# Editing a nanobody against Mediator subunit 26

The target is Mediator of RNA polymerase II transcription subunit 26 from Obtectomera, possibly a single domain of it.

Target sequence: MSNNAHELSNRLLNALDNNYNVVDMHTVNEIISVLERINITKELLETTRLGKHVNELRRKTTDPTLARRAKVLVKRWRDLVIPSVASPGHTGTMIN

Starting nanobody, numbered sequentially like the target: EVQLVESGGGLVQPGGSLRLSCAASGRTGNVYWMGWYRQAPGKGRELVAGIRYSSNYTGYADSVKGRFTISRDNAKNTLYLQMNSLRPEDTAVYYCAFRDLGTGGNYDRNSYYWGQGTLVTVSS

Computed backbone of the complex, before any changes:
């Protein structure tokens, strides 16, 4: 399975229609599983627009399992892009 | 250049079944996936089910899971929707759609082909 973020984004979009409805649930679940396991960089998130795509999928899907997985991913990626408001010297453990 | 013709709609009682067909004619390009959409009066068009052309991967709207089954016969360029346990809320015009890769494998946001629809009415 490819770790290329651009390929993952293209494969995800091809499993959806133009309104983010799921046409191919198997591929959507496969791509989400890969995204859960990899450490995607801030730069790749911004250039692929994966944050937008996964968030639109979260908002659109009525599948509660998919929505929950997508929500966790979006939150994780927002924490990566937006600087933490917690003091670094206070905990040092909130790298994730 | 591609024409899609739906058939199999009609009036059925709640709990009944219908099988919709979508026959493709004319020039058929590189089909990527096929699907059924529906539009109830006063509502937007919603995806009901989709299926990949080259595999058995499918997707269903939650409201139809376990009741509807999408299938295809690529040799006949025909898409099917088996609708079981029909409910009044399934009443709608059902449209088939084919999504083509286009020449050279490039995607075009306007590469959907649509039929004219077939009416399904579920009423006692």

All structures and outcomes here come from structure prediction, not measurement, and real binding may differ.

## CDR2 and CDR3

Is S54A/T58A/T103S/Y112E predicted to improve, impair or maintain binding?

Result: It likely impairs binding severely. In the parent sequence, binder Y112 lies against target N18 and hydrogen-bonds to its backbone. Glutamate removes that ring and brings a negative charge near target D17, a plausible cost. Binder T58 bonds to target M25 through backbone atoms, which alanine retains, and binder S54 and T103 have no lasting contacts. The variant cannot be placed reliably on the target, and no single edit can be blamed.

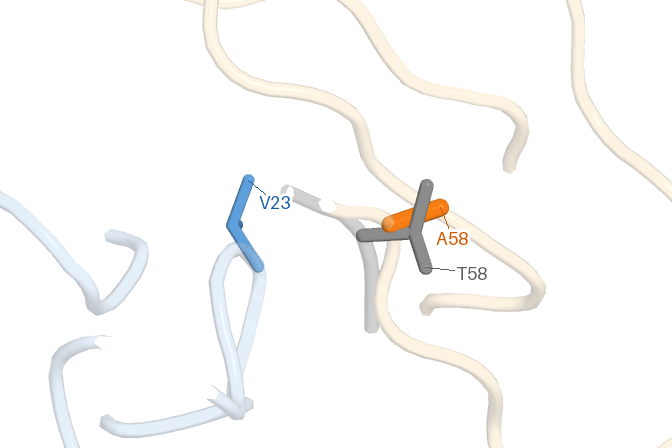
Binder T58A is overlaid on the parent's pose near target V23, with the old side chain gray, the new one orange and target residues blue. The close-ups each come from a single predicted structure, whose polar contacts are dashed; the text follows the consensus of the predictions, so the two can differ.

Does R52L/Y57S/T58A/D100P reduce the binder's predicted affinity?

Result: Yes, affinity seems to decrease, and the pose becomes uncertain. Binder R52 forms a salt bridge with target D24, while binder Y57 covers target D24 and H26. Losing the charge and the ring together may leave this patch poorly held. Binder D100 has no regular target partner, but proline could bend CDR3.

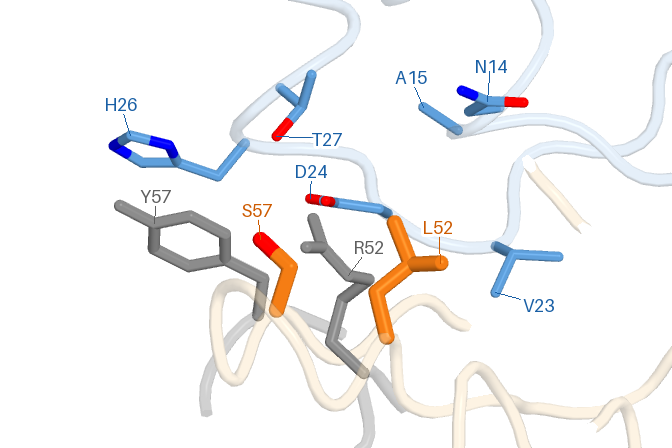
Binder R52L/Y57S is laid onto the parent's pose beside target D24, H26 and T27.

Is W33F/R109F/N110P/Y112E expected to give the target a stronger partner than the parent sequence?

Result: No, a weaker one is expected, with no dependable pose. Binder W33 rests on target D17 and V23, and phenylalanine offers a smaller ring with no hydrogen-bond donor. Binder R109 bonds through its backbone to target N18, and binder N110 has no steady partner. Y112E again replaces a ring with an acid near target D17, though its share of the loss is unknown.

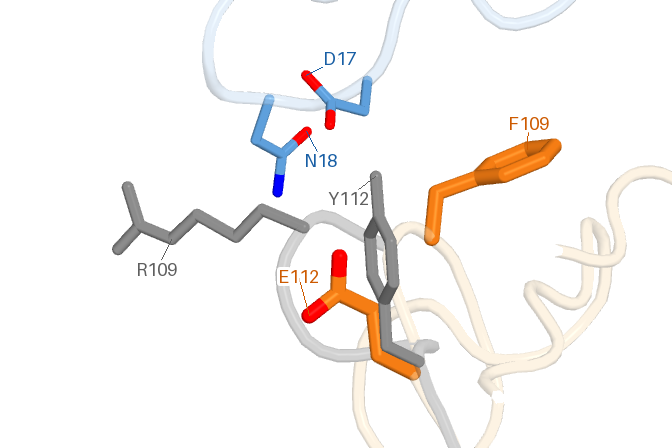
Binder R109F/Y112E is superimposed on the parent's pose near target D17 and N18.

## Around target N14, D17 and N18

Would you classify Y112W as affinity-enhancing, affinity-reducing or neutral in the prediction?

Result: Predicted to be affinity-enhancing. Tryptophan gives up the tyrosine's contacts with target N18 and lies against target D17, and the pose shifts. Binder Y32 gains a hydrogen bond to target D24, binder W33 gains one to the backbone of target V23, and binder L101 meets target N14. In exchange, binder W33, L47 and Y57 lose their packing against target D17, N21 and D24, respectively.

The broader ring may favor a better seating of the whole nanobody. Y112W is carried forward into the parent sequence.

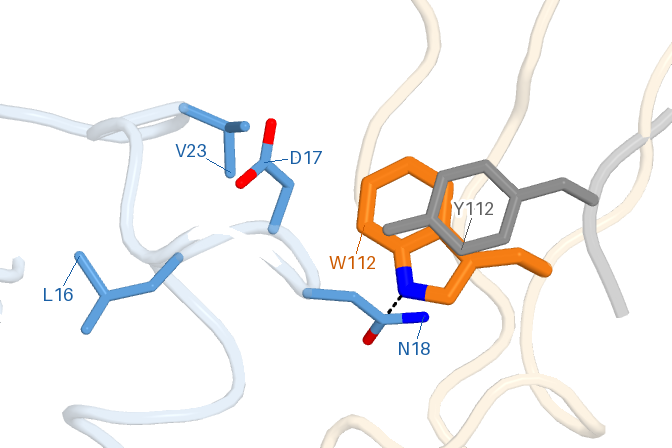
Binder Y112W is shown with target L16, D17, N18 and V23.

What is R109F likely to do to binding?

Result: It likely diminishes binding greatly, leaving no trustworthy pose. Binder R109 now only grazes target N18, so lost contacts explain little. In this version of the loop, a rigid, hydrophobic ring may have nowhere suitable to sit.

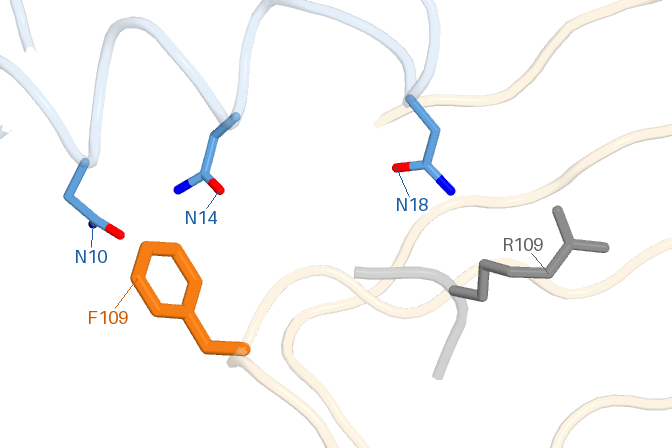
Binder R109F is overlaid on the parent's pose near target N10, N14 and N18.

By your best estimate, does G102V strengthen, weaken or preserve predicted binding?

Result: It weakens binding, by this estimate, and the placement becomes unreliable. Binder G102 has no consistent target contact to lose. Glycine allows backbone angles and tight spaces that branched valine does not, so the cost may lie in the shape of CDR3.

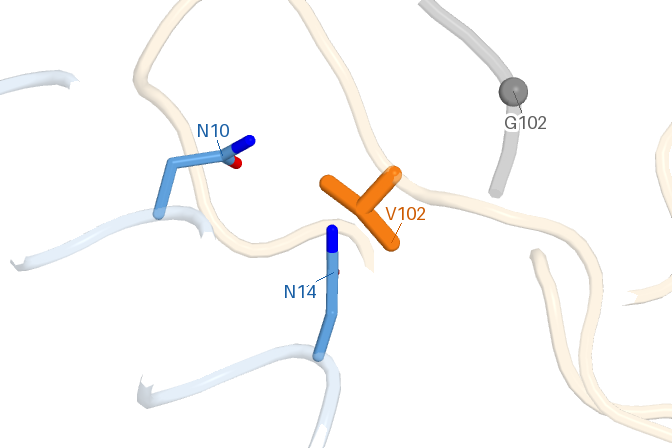
Binder G102V is laid onto the parent's pose beside target N10 and N14.

Is Y32H/R99N/L101H/R109M expected to improve, impair or maintain binding?

Result: It likely impairs binding sharply, and no clear pose emerges. Binder Y32 spans target N14, A15 and D24, hydrogen-bonding to the last. Binder R99 hydrogen-bonds to target N14, and binder L101 leans on the same residue. Histidine and asparagine have less reach than tyrosine and arginine, so the grip around target N14 may loosen from several sides, whatever R109M adds.

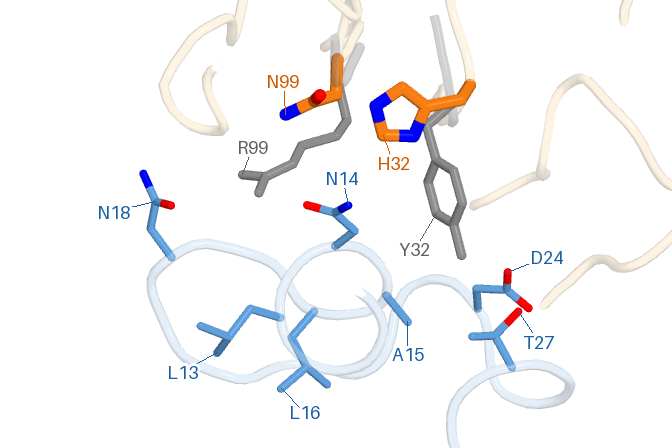
Binder Y32H/R99N is superimposed on the parent's pose near target N14, A15 and D24.

Does L101Q/G104N/Y107G/D108L lower the computed affinity?

Result: Yes, affinity seems to fall steeply, with no settled pose. Y107G removes the binder ring that covers hydrophobic target L13, and L101Q makes the contact with target N14 more polar. Binder D108 only brushes target N18, and binder G104 has no stable contact, though both could shape the loop. Uncovering target L13 is one plausible cause among several.

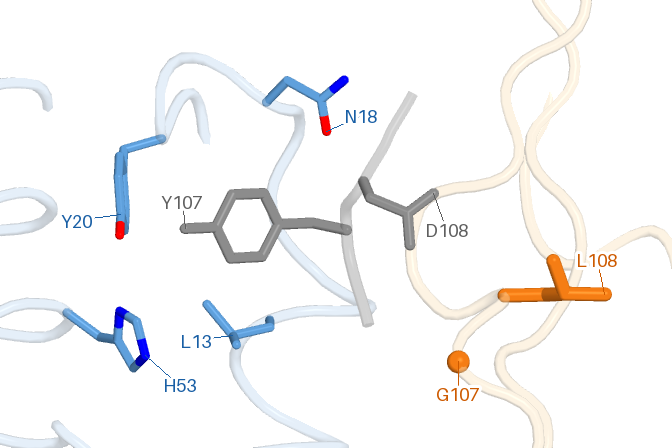
Binder Y107G/D108L is overlaid on the parent's pose with target L13, N18, Y20 and H53.

Does the model make W112Q a stronger partner for the target than the parent sequence?

Result: No, a much weaker one is predicted, and its position is uncertain. Binder W112 presents a broad, flat face to target D17, which slim, flexible glutamine cannot reproduce. With the rest of the loop as it stands, the pose appears to depend on that ring.

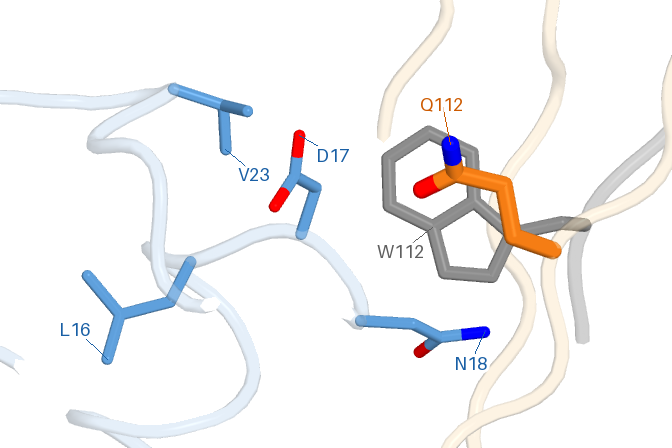
Binder W112Q is shown beside target L16, D17, N18 and V23.

## The V23 to T27 stretch and the helix nearby

Would you class W33A as affinity-enhancing, affinity-reducing or neutral in the model?

Result: Predicted to be strongly affinity-reducing, with no reliable pose. Binder W33 both covers the hydrophobic side chain of target V23 and hydrogen-bonds to its backbone. Alanine's methyl group can replace neither role. Because the edit stands alone, it is direct evidence that this tryptophan matters.

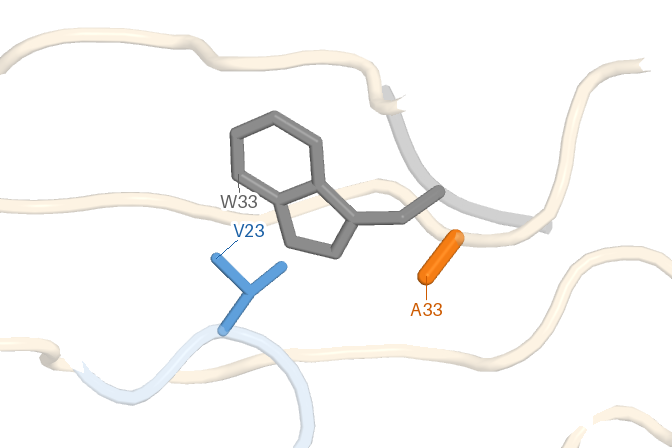
Binder W33A is shown next to target V23.

What is Y57G/L101E/Y107S/R109T likely to do to binding?

Result: It likely diminishes binding drastically, and the complex is poorly defined. Binder Y57 lies against target H26 and hydrogen-bonds to it, while binder Y107 covers target L13. Glycine and serine strip away both rings, which may weaken two separate patches at once. L101E also puts a charge where leucine met target N14, and R109T alters a marginal contact with target N18.

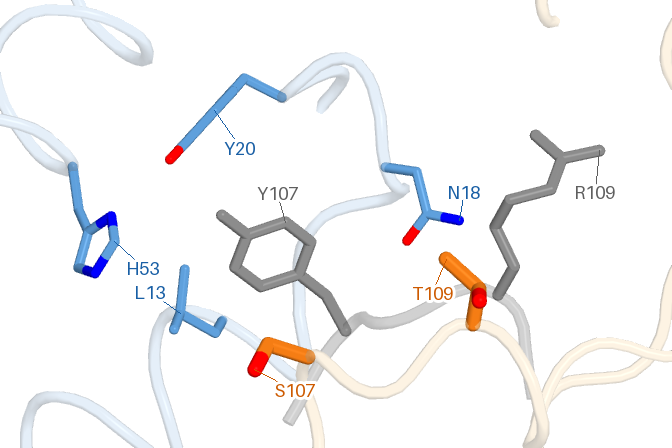
Binder Y107S/R109T is laid onto the parent's pose near target L13, N18 and Y20.

Would you estimate that W33F/L101P/G104P/R109F strengthens, weakens or preserves modelled binding?

Result: It weakens binding greatly, by this estimate, leaving the pose unresolved. Phenylalanine at binder position 33 lacks the ring NH for bonding to the backbone of target V23. The prolines constrain CDR3, one replacing the leucine beside target N14. R109F already fares badly alone in this parent sequence, so the other edits' effects cannot be separated from it.

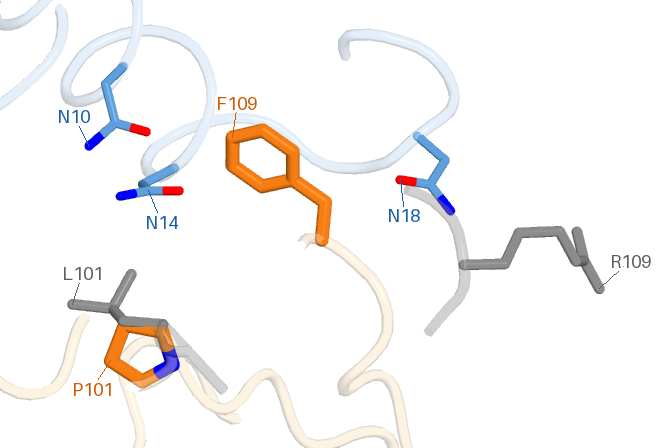
Binder R109F/L101P is superimposed on the parent's pose with target N10, N14 and N18.

Is R52H predicted to improve, impair or maintain binding?

Result: It likely impairs binding heavily, and no convincing pose remains. Binder R52 lies along target D24, forms a salt bridge with it and hydrogen-bonds to target T27. Histidine is shorter and mostly uncharged at neutral pH. It probably cannot keep those polar links, and nothing in this variant appears to compensate.

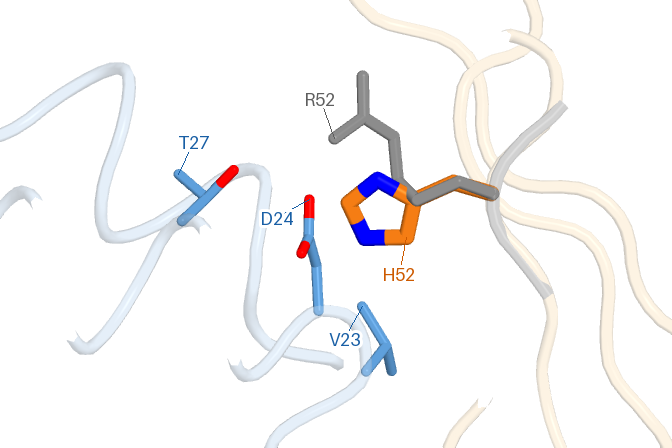
Binder R52H is overlaid on the parent's pose beside target V23, D24 and T27.

## CDR3 and its neighboring loops

Does Y32H/R99K/D108I/R109F reduce the expected affinity?

Result: Yes, affinity seems to drop substantially, with no credible placement. Histidine at binder position 32 may fail to span target N14, A15 and D24. Lysine keeps the charge of binder R99 but lacks the flat, multi-donor tip that arginine offers target N14. D108I/R109F makes the loop more hydrophobic beside polar target N18. Since R109F alone is costly here, this variant does not show whether lysine would serve.

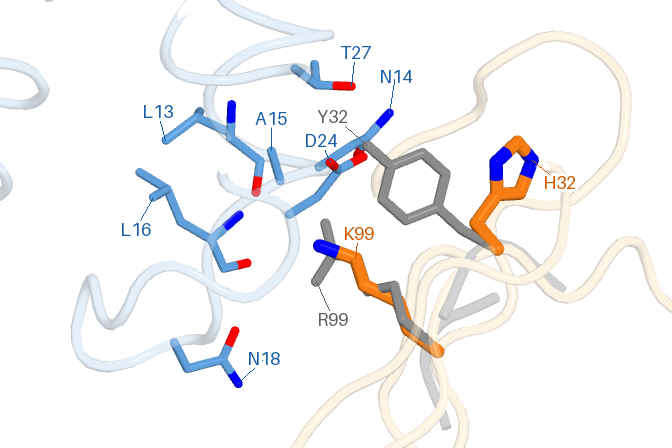
Binder Y32H/R99K is laid onto the parent's pose near target N14, A15 and D24.

Is R109L expected to give the target a stronger partner than the parent sequence?

Result: No, a far weaker one is expected, again without a well-defined pose. The arginine's slight touch on target N18 does not explain such a loss. Leucine and phenylalanine both fare badly as lone edits, suggesting that this loop arrangement favors a polar or charged residue at binder position 109.

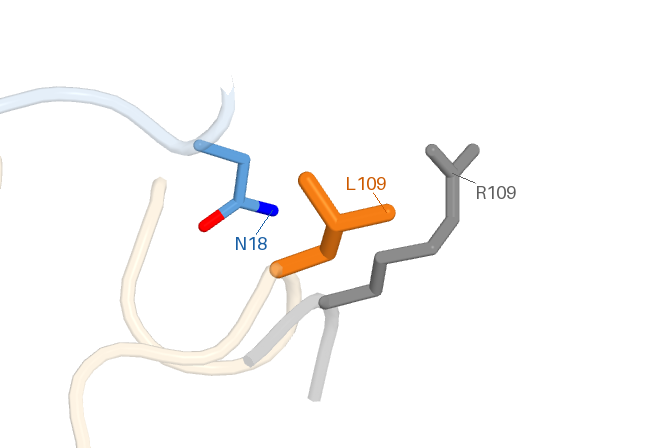
Binder R109L is shown near target N18.

Would you label Y32D/Y57N/L101W/Y107F affinity-enhancing, affinity-reducing or neutral in the prediction?

Result: Predicted to be markedly affinity-reducing, and the pose is indeterminate. Y32D puts an acid where tyrosine hydrogen-bonded to acidic target D24, inviting repulsion. Y57N removes the ring against target H26, and L101W may crowd target N14. Y107F keeps a ring available for target L13, but its effect is hidden among the others.

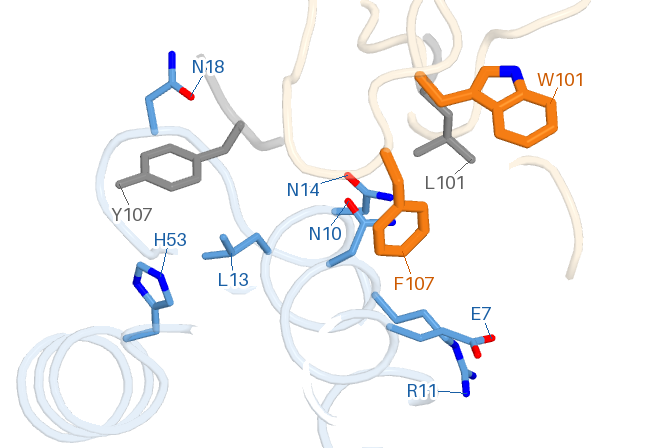
Binder Y107F/L101W is superimposed on the parent's pose with target N10, L13, N14 and N18.

What is R52L/R109F/N110P/W112Q likely to do to binding?

Result: It likely enhances binding greatly, and all four edits are carried forward. The pose shifts. Where arginine only skimmed target N18, binder F109 nestles among target L13, L16, D17, N18 and Y20. Binder P110 rests on target L13 and N14, whereas the asparagine had no steady contact. Binder Q112 just brushes target D17 and N18. Binder L52 stays against target D24, without the salt bridge or the bond to target T27.

Binder W33 switches its hydrogen bond from the backbone of target V23 to that of N14 and regains contact with target D17. Binder Y57 bonds to the backbone of target M25, and binder Y107 leaves target L13.

R109F and W112Q are each harmful alone, so the gain belongs to the combination. Proline may set the loop so that phenylalanine reaches a partly hydrophobic patch, making the ring at binder position 112 dispensable. Yet R109F/N110P fares worse alongside W33F/Y112E, so the pair also seems to need suitable surroundings.

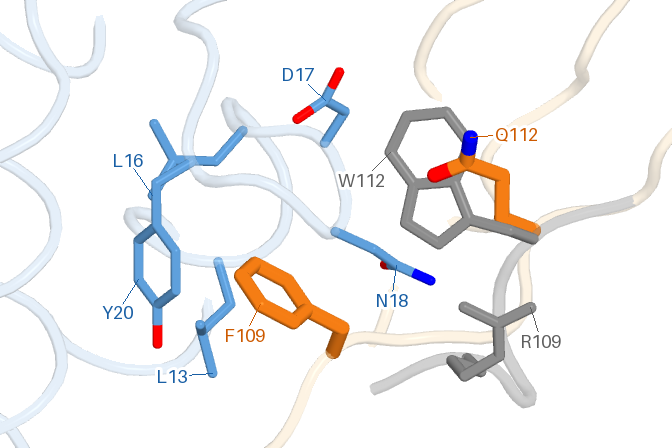
Binder R109F/W112Q is shown with target L13, L16, D17, N18 and Y20, the old binder laid onto the new pose.

By your best estimate, does N106S strengthen, weaken or preserve predicted binding?

Result: It preserves binding, by this estimate. Asparagine and serine at binder position 106 both make only glancing contact with target R49. This looks like an edge position where either small polar residue serves, and the parent sequence keeps N106.

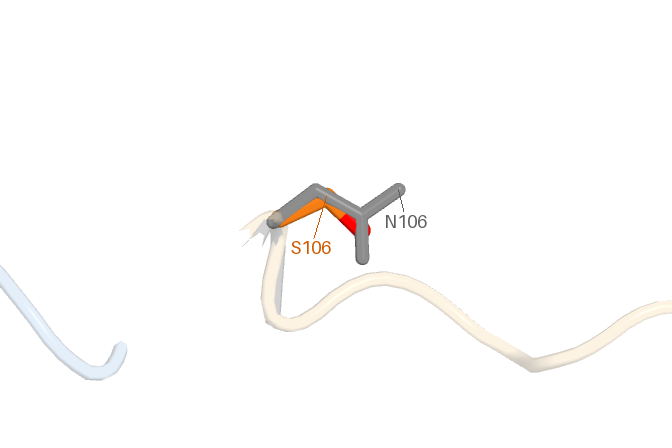
Binder N106S is shown with no target residue close enough to be drawn.

## What the target wants

The best design carries R52L/R109F/N110P/Y112Q relative to the start. It is predicted to bind far better, with a confidently modelled interface.

Final sequence: EVQLVESGGGLVQPGGSLRLSCAASGRTGNVYWMGWYRQAPGKGRELVAGILYSSNYTGYADSVKGRFTISRDNAKNTLYLQMNSLRPEDTAVYYCAFRDLGTGGNYDFPSQYWGQGTLVTVSS

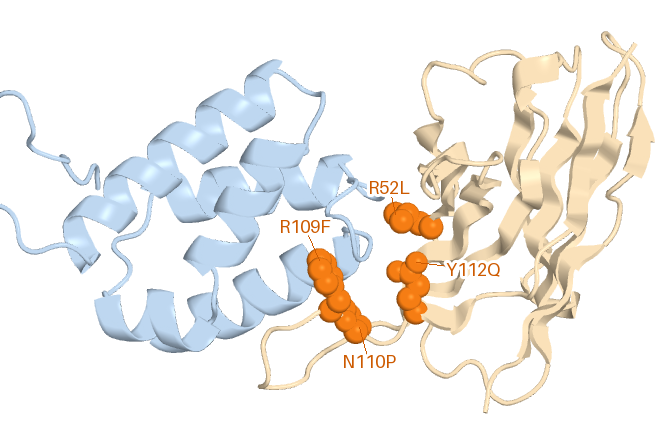
The final complex shows the target in pale blue, the binder in pale orange and the side chains that differ from the start as orange spheres.

The predictions favor a CDR3 that covers target L13 to Y20, with an aromatic ring at binder position 109 and proline at 110, introduced alongside L52 and Q112. Polar contacts surround this core. Binder R99 hydrogen-bonds to target N18 and the backbone of target L13 and L16, while binder G102 and G104 use their backbones to bond to target N14 and N10. Binder Y107 lies among target H6, S9 and T47 to R49, and the acid of binder D108 pairs with target R49.

Outside CDR3, the predictions favor large aromatics that also hydrogen-bond. Binder W33 covers target L16, D17 and V23 and bonds to the backbone of N14. Binder Y32 bonds to target D24 and T27, binder Y37 to target D17, and binder Y57 to the backbone of target M25. Binder L47 and L52 add nonpolar contact with target N21 and D24.

The predictions argue against shrinking binder W33 or putting valine at binder position 102. With less certainty, since these edits come only in groups, they also disfavor stripping the tyrosine rings or placing acids near target D17 and D24. Above all, avoid judging binder positions 52, 109 and 112 separately, because the side chain each favors appears to depend on the others and on the pose.